Target, the ATP synthase epsilon chain from Actinomycetes: MAEIAAQLVSVERPLWVGTATSVTAQTTEGEIGVLPGHEPLLGQLVENGVVTIRTNTGEKLVAAVQGGFLSVSSEKITILADSATWASEVNVADAESRKQSAETEHDKAVAESELRAVKRMEA

Starting nanobody binder, numbered sequentially along the chain: DVQLQASGGGSVQAGGSLRLSCVASQNVSSFLILGWYRQVPGSQRERVALILEDMTFYAGSVEGRFTISRDNAKNSIYLQMNNLKPEDSAVYYCRALKDDGYWGQGTQVTVSS

Modelled complex:
Amino acid sequence: MAEIAAQLVSVERPLWVGTATSVTAQTTEGEIGVLPGHEPLLGQLVENGVVTIRTNTGEKLVAAVQGGFLSVSSEKITILADSATWASEVNVADAESRKQSAETEHDKAVAESELRAVKRMEA
Amino acid sequence: DVQLQASGGGSVQAGGSLRLSCVASQNVSSFLILGWYRQVPGSQRERVALILEDMTFYAGSVEGRFTISRDNAKNSIYLQMNNLKPEDSAVYYCRALKDDGYWGQGTQVTVSS
Repeated sequence: MAEIAAQLVSVERPLWVGTATSVTAQTTEGEIGVLPGHEPLLGQLVENGVVTIRTNTGEKLVAAVQGGFLSVSSEKITILADSATWASEVNVADAESRKQSAETEHDKAVAESELRAVKRMEA
Repeated sequence: DVQLQASGGGSVQAGGSLRLSCVASQNVSSFLILGWYRQVPGSQRERVALILEDMTFYAGSVEGRFTISRDNAKNSIYLQMNNLKPEDSAVYYCRALKDDGYWGQGTQVTVSS
């Protein structure tokens, strides 16, 4: 089974380092699925995106991410996000409240990506 | 505790160059992320350039003009800013991430037309 090293890091905290069989991210050019052996690329992440990682042990990890970069090399997939929250850490009622009461587009984008991450984790 | 001391700001004409420095109180190789942000009054700090491991990342507005680098022996990171434009005027802050994130105090860059 093809595998590749991967990491999810935000500028506020590191989140995960491991081995993946696939990574899906939302870039400004569109959603992209990255498999081992993918051509090198550098993409810019959207402000209200979701990252899905399928690990070499069969786990599905989903995070809400806001901004940053997706970097793909022959050796490693790197998600460097401006901020990130695991779907499993999201309190849905709190996120719905923050979406409804958001005063800035950034705060709204954070809440929207968190809710979408929960939906993707459940799917 | 981590301390970051930024310097190298100043006033320069458009098209000019400046080099910012940031000295860390710990070995810069121990940080996962090192970088520079900037802020204009009334706005949020925006990402300018980051180092993660051996990878570098730049904001689109500065790519090709700015270069981030580090010197592990001097516990320093640098931002070389070339072909400066008035819109680059801001307070520049260095940033480091280990387990927690740390900010330096800002250094003012002013670019006149």

All structures and binding effects here are computed, not measured.

## Variant 1

Q: What do L50F and L52F in the binder's CDR2 do, together with L97I in CDR3?

A: They are predicted to destabilize the complex greatly. In the starting baseline, binder Leu50 and Leu52 rest on target Leu80, while binder Leu97 lies against target Val11, Glu12 and Arg13. Two new rings may crowd Leu80, but no reliable pose emerges to show this.

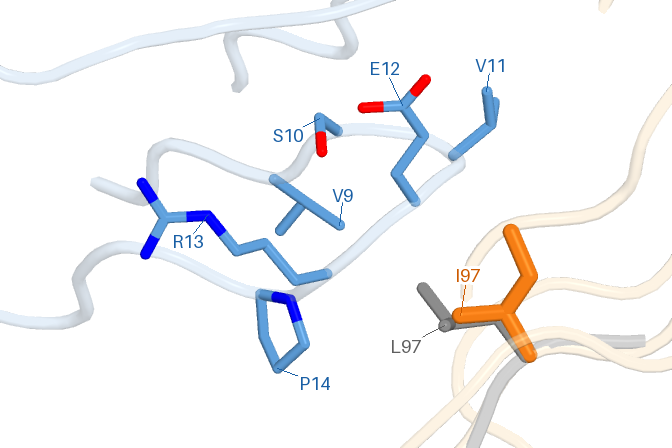
L97I overlaid on the baseline pose beside target Val11, Glu12 and Arg13, with the old side chain gray, the new one orange and target residues blue. The close-ups each come from a single predicted structure, whose polar contacts are dashed; only those that persist from model to model count as bonds in the text.

## Variant 2

Q: What if L97I comes with I33Y in CDR1 and M55I in CDR2?

A: Computed binding goes down sharply. In the baseline, binder Ile33 meets a hydrophobic patch of target Val9, Val11 and Leu80, and binder Met55 touches target Thr78. Tyrosine may be too bulky for the patch, though the uncertain pose leaves the cause open.

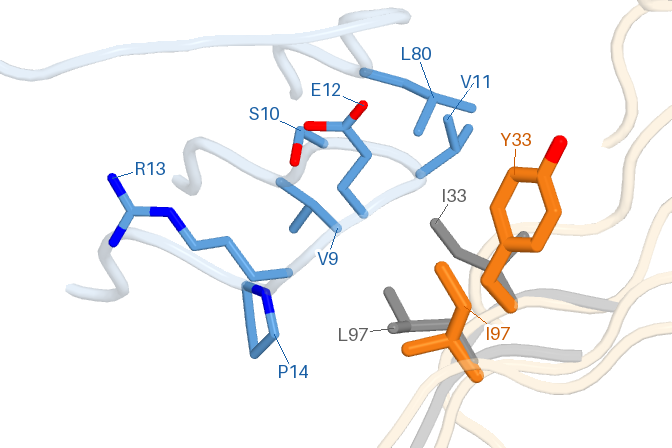
L97I and I33Y overlaid on the baseline pose, near target Val9, Val11, Pro14 and Leu80.

## Variant 3

Q: How does the binder respond to I33D, E53D in CDR2, and L97Q?

A: Computed binding goes down. The pose shifts, and binder Asp33 keeps only target Leu80 from the patch. Binder Asp53 preserves the salt bridge to target Lys76 but hydrogen-bonds to Ser71 instead of Gln7. Binder Gln97 bonds to the target's Ser10 backbone and still touches Val11. Placing a charge against the hydrophobic patch may cost more than these bonds repay.

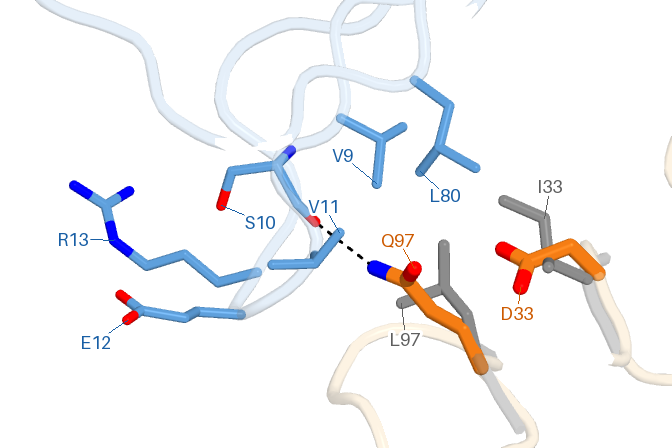
L97Q and I33D near target Ser10, Val11 and Leu80, with the old binder overlaid on the new pose.

## Variant 4

Q: What does M55T do alone?

A: This swap is predicted to destabilize the complex. Binder Met55 reaches target Thr78, whereas the shorter Thr55 only grazes target Ser71. Binder Leu52 picks up Thr78, but binder Ile33 loses target Val11. Methionine's long, flexible side chain appears useful here.

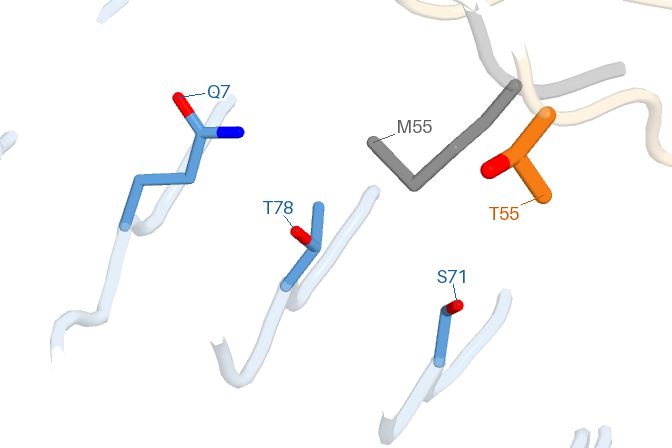
M55T with target Gln7, Ser71 and Thr78.

## Variant 5

Q: What follows from I33F, L52N and the CDR3 swap R95S?

A: A large fall in computed binding follows, with no dependable pose. The swaps add bulk at the hydrophobic patch, put a polar group by target Leu80, and remove the arginine that hydrogen-bonds to the target's Val11 backbone. Their effects cannot be separated.

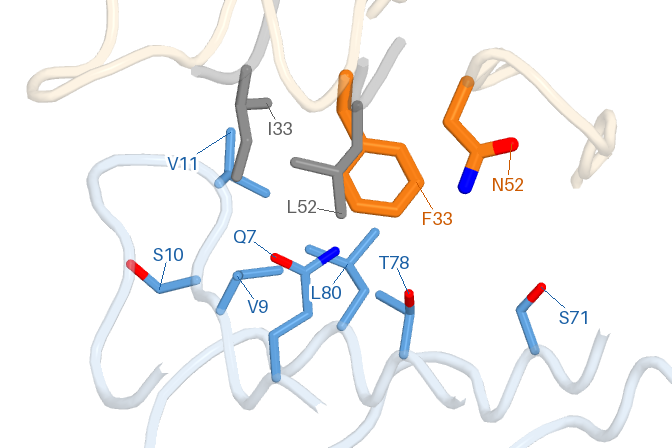
I33F and L52N with target Val9, Val11, Thr78 and Leu80.

## Variant 6

Q: How do I33V, M55L and the CDR3 swap K98N fare together?

A: The trio is predicted to destabilize the complex strongly. Binder Val33 retains only target Leu80, which binder Leu52 now loses. Binder Leu55 gives up target Thr78 and finds no lasting partner. Binder position 98 merely brushes target Pro14, as either lysine or asparagine.

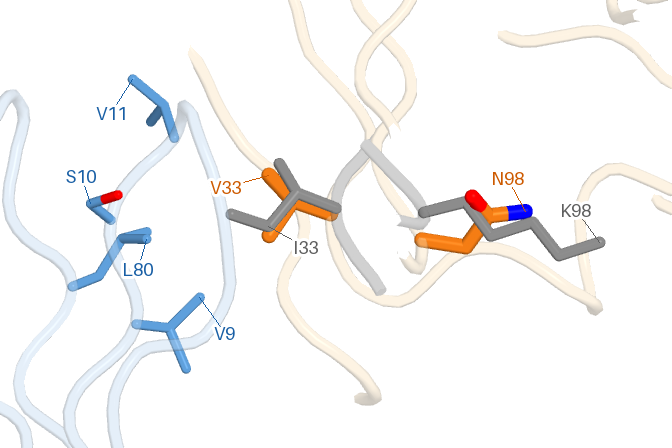
I33V and K98N, with target Val9, Ser10, Val11 and Leu80.

## Variant 7

Q: What about I33V by itself?

A: Computed binding goes up substantially, and this variant becomes the baseline. Binder Val33 again touches only target Leu80, but contacts appear elsewhere. Binder Leu50 reaches target Val11, and in the framework, binder Tyr37 hydrogen-bonds to target Asp82 while binder Gln44 meets target His106. Trimming one carbon may let the surfaces settle together better. The loss in variant 6 therefore points to M55L, K98N or their combination with this swap.

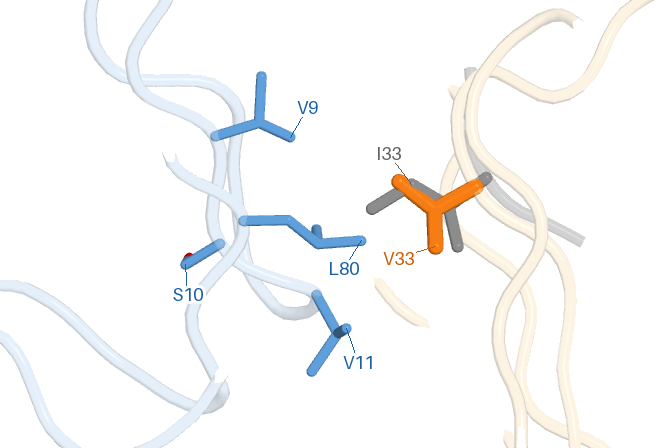
I33V with target Val9, Ser10, Val11 and Leu80.

## Variant 8

Q: What is the effect of F57L in CDR2?

A: It is predicted to destabilize the complex severely. Binder Phe57 spans target Leu42, Phe69, Ser71 and Leu80, while Leu57 reaches only Leu42 and Phe69. Despite some new packing elsewhere, the hydrogen bond from binder Tyr37 to target Asp82 disappears, as does the contact between binder Leu50 and target Val11. The broad ring seems to anchor the interface in a way leucine cannot.

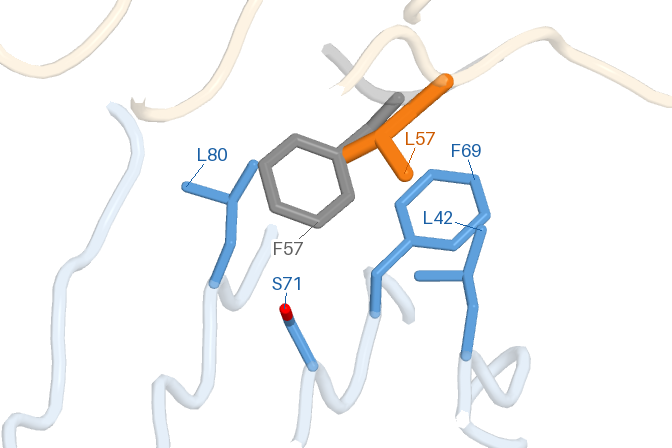
F57L with target Leu42, Phe69, Ser71 and Leu80.

## Variant 9

Q: Where do L52R, Y58N in CDR2 and G101P in CDR3 lead?

A: Computed binding goes far down, and the pose is unresolved. In the baseline, binder Tyr58 skims target Phe69, and binder Gly101 skims target Val11 and Glu12. Arginine brings a charge toward target Leu80, and proline restricts the CDR3 backbone, so either could contribute.

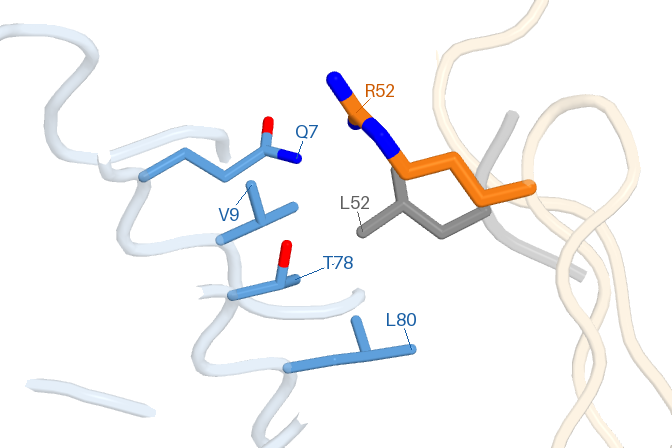
L52R overlaid on the baseline pose, near target Gln7, Val9, Thr78 and Leu80.

## Variant 10

Q: What happens with L52Q alone?

A: The swap is predicted to destabilize the complex greatly. The binder adopts a different pose, in which its Gln52 leaves target Leu80, lies against Leu42 and hydrogen-bonds to Ser71. That bond apparently cannot replace leucine's hydrophobic fit.

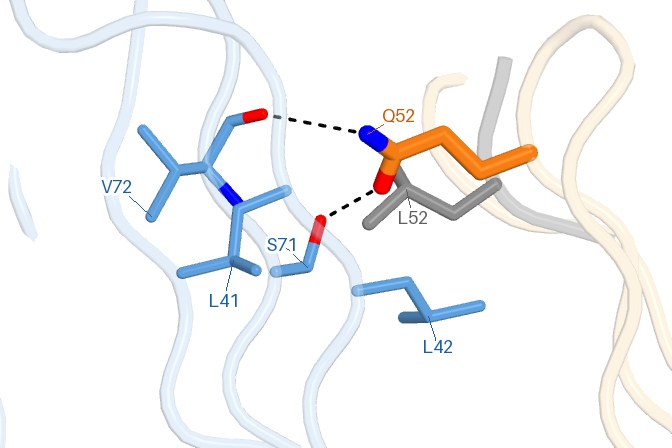
L52Q near target Leu41, Leu42 and Ser71, with the old binder overlaid on the new pose.

## Variant 11

Q: How does the binder take L32R in CDR1, plus L50R and Y58R?

A: Computed binding goes down steeply, leaving no trustworthy pose. In the baseline, binder Leu32 covers target Val9 and Pro14, binder Leu50 covers target Val11 and Leu80, and binder Tyr58 sits near target Phe69. These partners are all nonpolar and probably suit arginine poorly, though no one swap can be blamed.

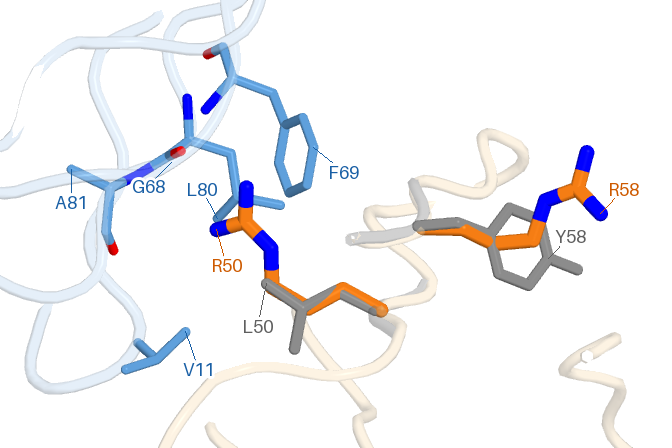
L50R and Y58R overlaid on the baseline pose, near target Val11, Phe69 and Leu80.

## Variant 12

Q: What comes of V28I in CDR1, with R95V and D100A in CDR3?

A: The set is predicted to stabilize the complex, and all three swaps join I33V in the baseline. Binder Val95 lies against target Val11, as Arg95 does beforehand. Binder position 28 still has no persistent contact, and position 100 still only grazes target Glu12.

Elsewhere, binder Arg47 gains a salt bridge to target Glu47, and binder Leu52 reaches target Val9. Target Val11 gains binder Tyr37 and loses binder Leu97. Valine may suit the hydrophobic patch, and alanine may ease repulsion from Glu12, but neither is tested alone.

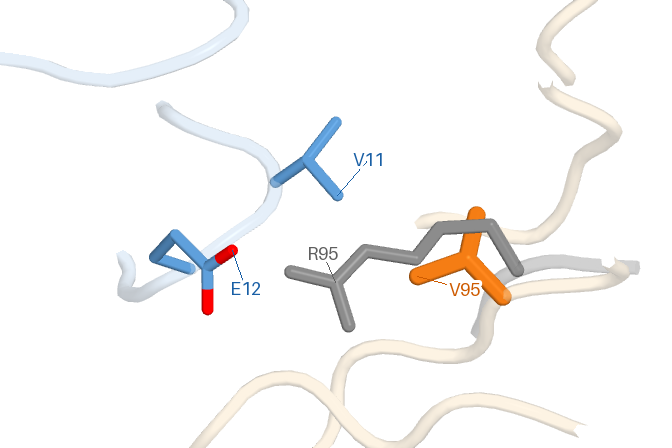
R95V with target Val11 and Glu12.

## Variant 13

Q: What does A59S in CDR2 change?

A: Computed binding is essentially unchanged, and the baseline keeps Ala59. Both side chains make only glancing contact with target Phe69, so the added hydroxyl probably has little to gain or disturb.

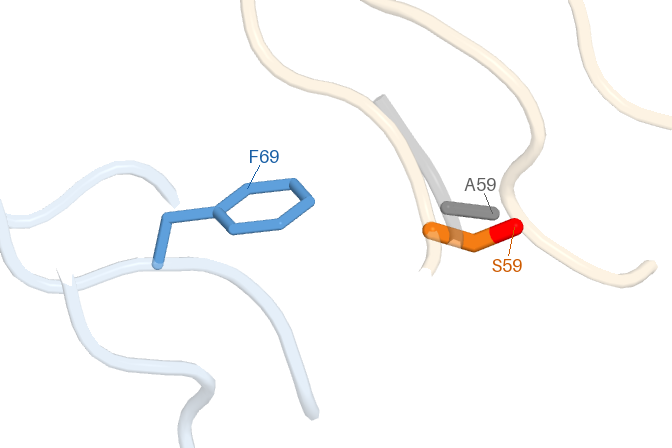
A59S with target Phe69.

## Variant 14

Q: What results from L34P in CDR1, L52F and G101S?

A: Together they are predicted to destabilize the complex heavily. The pose shifts, and binder Phe52 spreads over target Leu42, Phe69, Ser71, Thr78 and Leu80. Binder Ser101 bonds to the target backbone at Ser10, Val11 and Arg13, replacing glycine's backbone bond with Glu12. Binder position 34 stays out of steady contact, though proline could distort the fold. Framework contacts with target Asp82, His106 and Glu47 are lost, suggesting that local gains come at the expense of the overall fit.

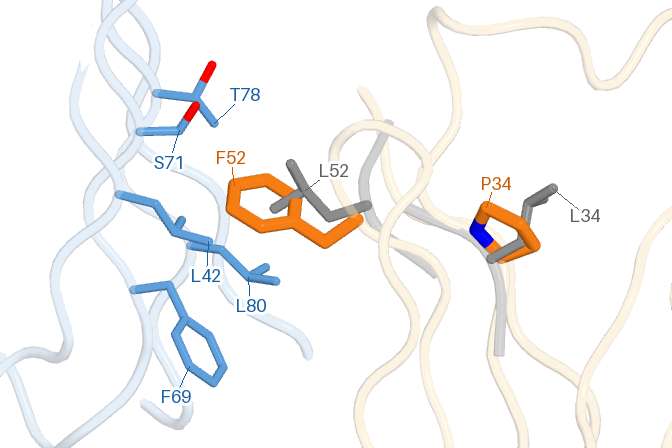
L52F and L34P, with target Leu42, Phe69 and Leu80 and the old binder overlaid on the new pose.

## Variant 15

Q: How does L52I compare with the baseline?

A: Computed binding goes down a long way. Binder Ile52 trades target Val9 and Leu80 for Phe69 as the pose shifts. Binder Arg47 loses its salt bridge to target Glu47, and binder Leu50 loses target Val11. Isoleucine matches leucine in size but branches nearer the backbone, so shape seems to matter as well as hydrophobicity.

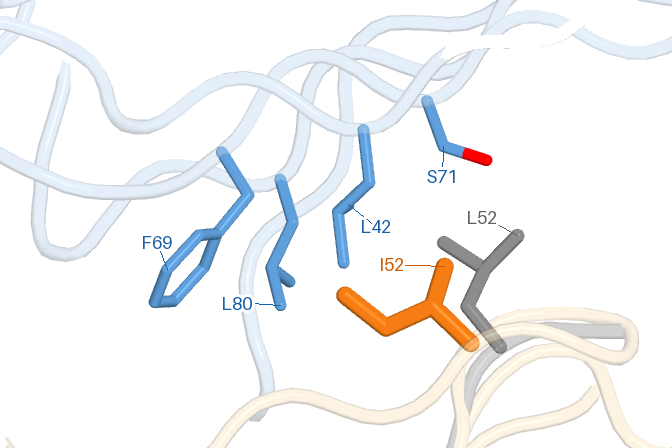
L52I near target Leu42, Phe69 and Leu80, with the old binder overlaid on the new pose.

## Variant 16

Q: What do L52Y, M55H and K98R do together?

A: They are predicted to destabilize the complex greatly. Binder Tyr52 leaves target Val9 and Leu80 to hydrogen-bond with Ser71, and binder His55 moves from target Thr78 to Leu42. Binder position 98 has no stable contact either way. Binder Leu50 also loses target Val11 and Leu80, so uncovering the hydrophobic patch is a plausible cause.

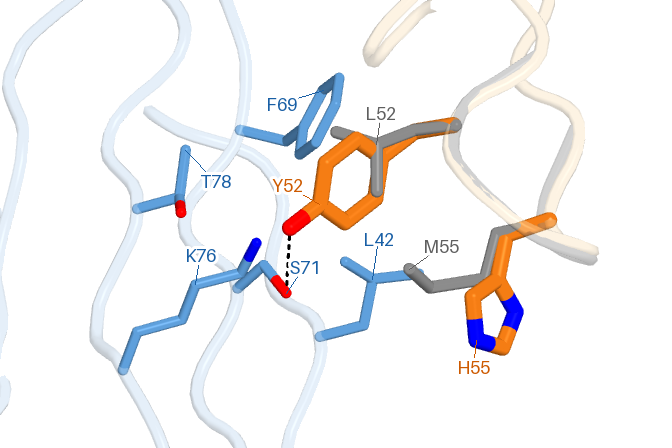
L52Y and M55H near target Leu42, Ser71 and Thr78, with the old binder overlaid on the new pose.

## What this target wants

The best design is variant 12, carrying V28I, I33V, R95V and D100A. Its computed binding is far above the start's, and its interface is predicted with confidence.

Final sequence: DVQLQASGGGSVQAGGSLRLSCVASQNISSFLVLGWYRQVPGSQRERVALILEDMTFYAGSVEGRFTISRDNAKNSIYLQMNNLKPEDSAVYYCVALKDAGYWGQGTQVTVSS

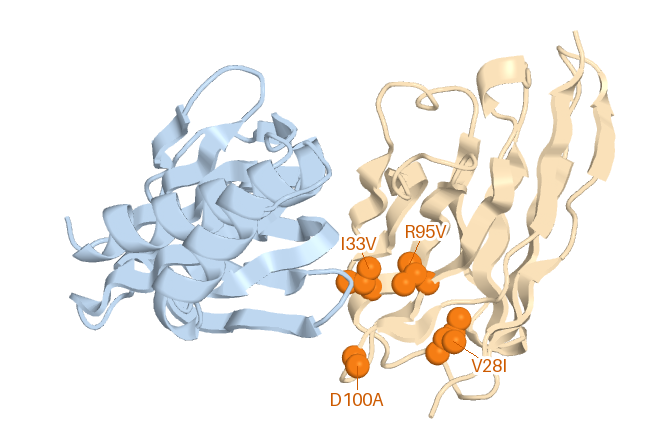
The whole final complex, with the target pale blue, the binder pale orange and the side chains that differ from the start as orange spheres.

The predictions favor closely fitted nonpolar side chains over the target's strand residues Val9 and Leu80 and loop residue Val11. Binder Leu32, Leu50, Leu52, Val95 and Trp103 provide this cover, with valine preferred to isoleucine at position 33. Binder Phe57 supplies a broad ring across target Leu42, Phe69, Ser71 and Leu80, Met55 reaches target Thr78, and Leu97 rests on target Arg13 and Pro14.

Around that core, the favored design pairs polar groups. Binder Arg47 bridges to target Glu47 and Asp82, binder Tyr37 hydrogen-bonds to Asp82, binder Glu53 pairs with target Lys76, and binder Gly101 bonds backbone to backbone with target Glu12.

The predictions disfavor shrinking binder Phe57, shortening Met55 and replacing Leu52, even with isoleucine. They also argue against charges or extra rings on the hydrophobic patch, although that evidence comes from combined swaps.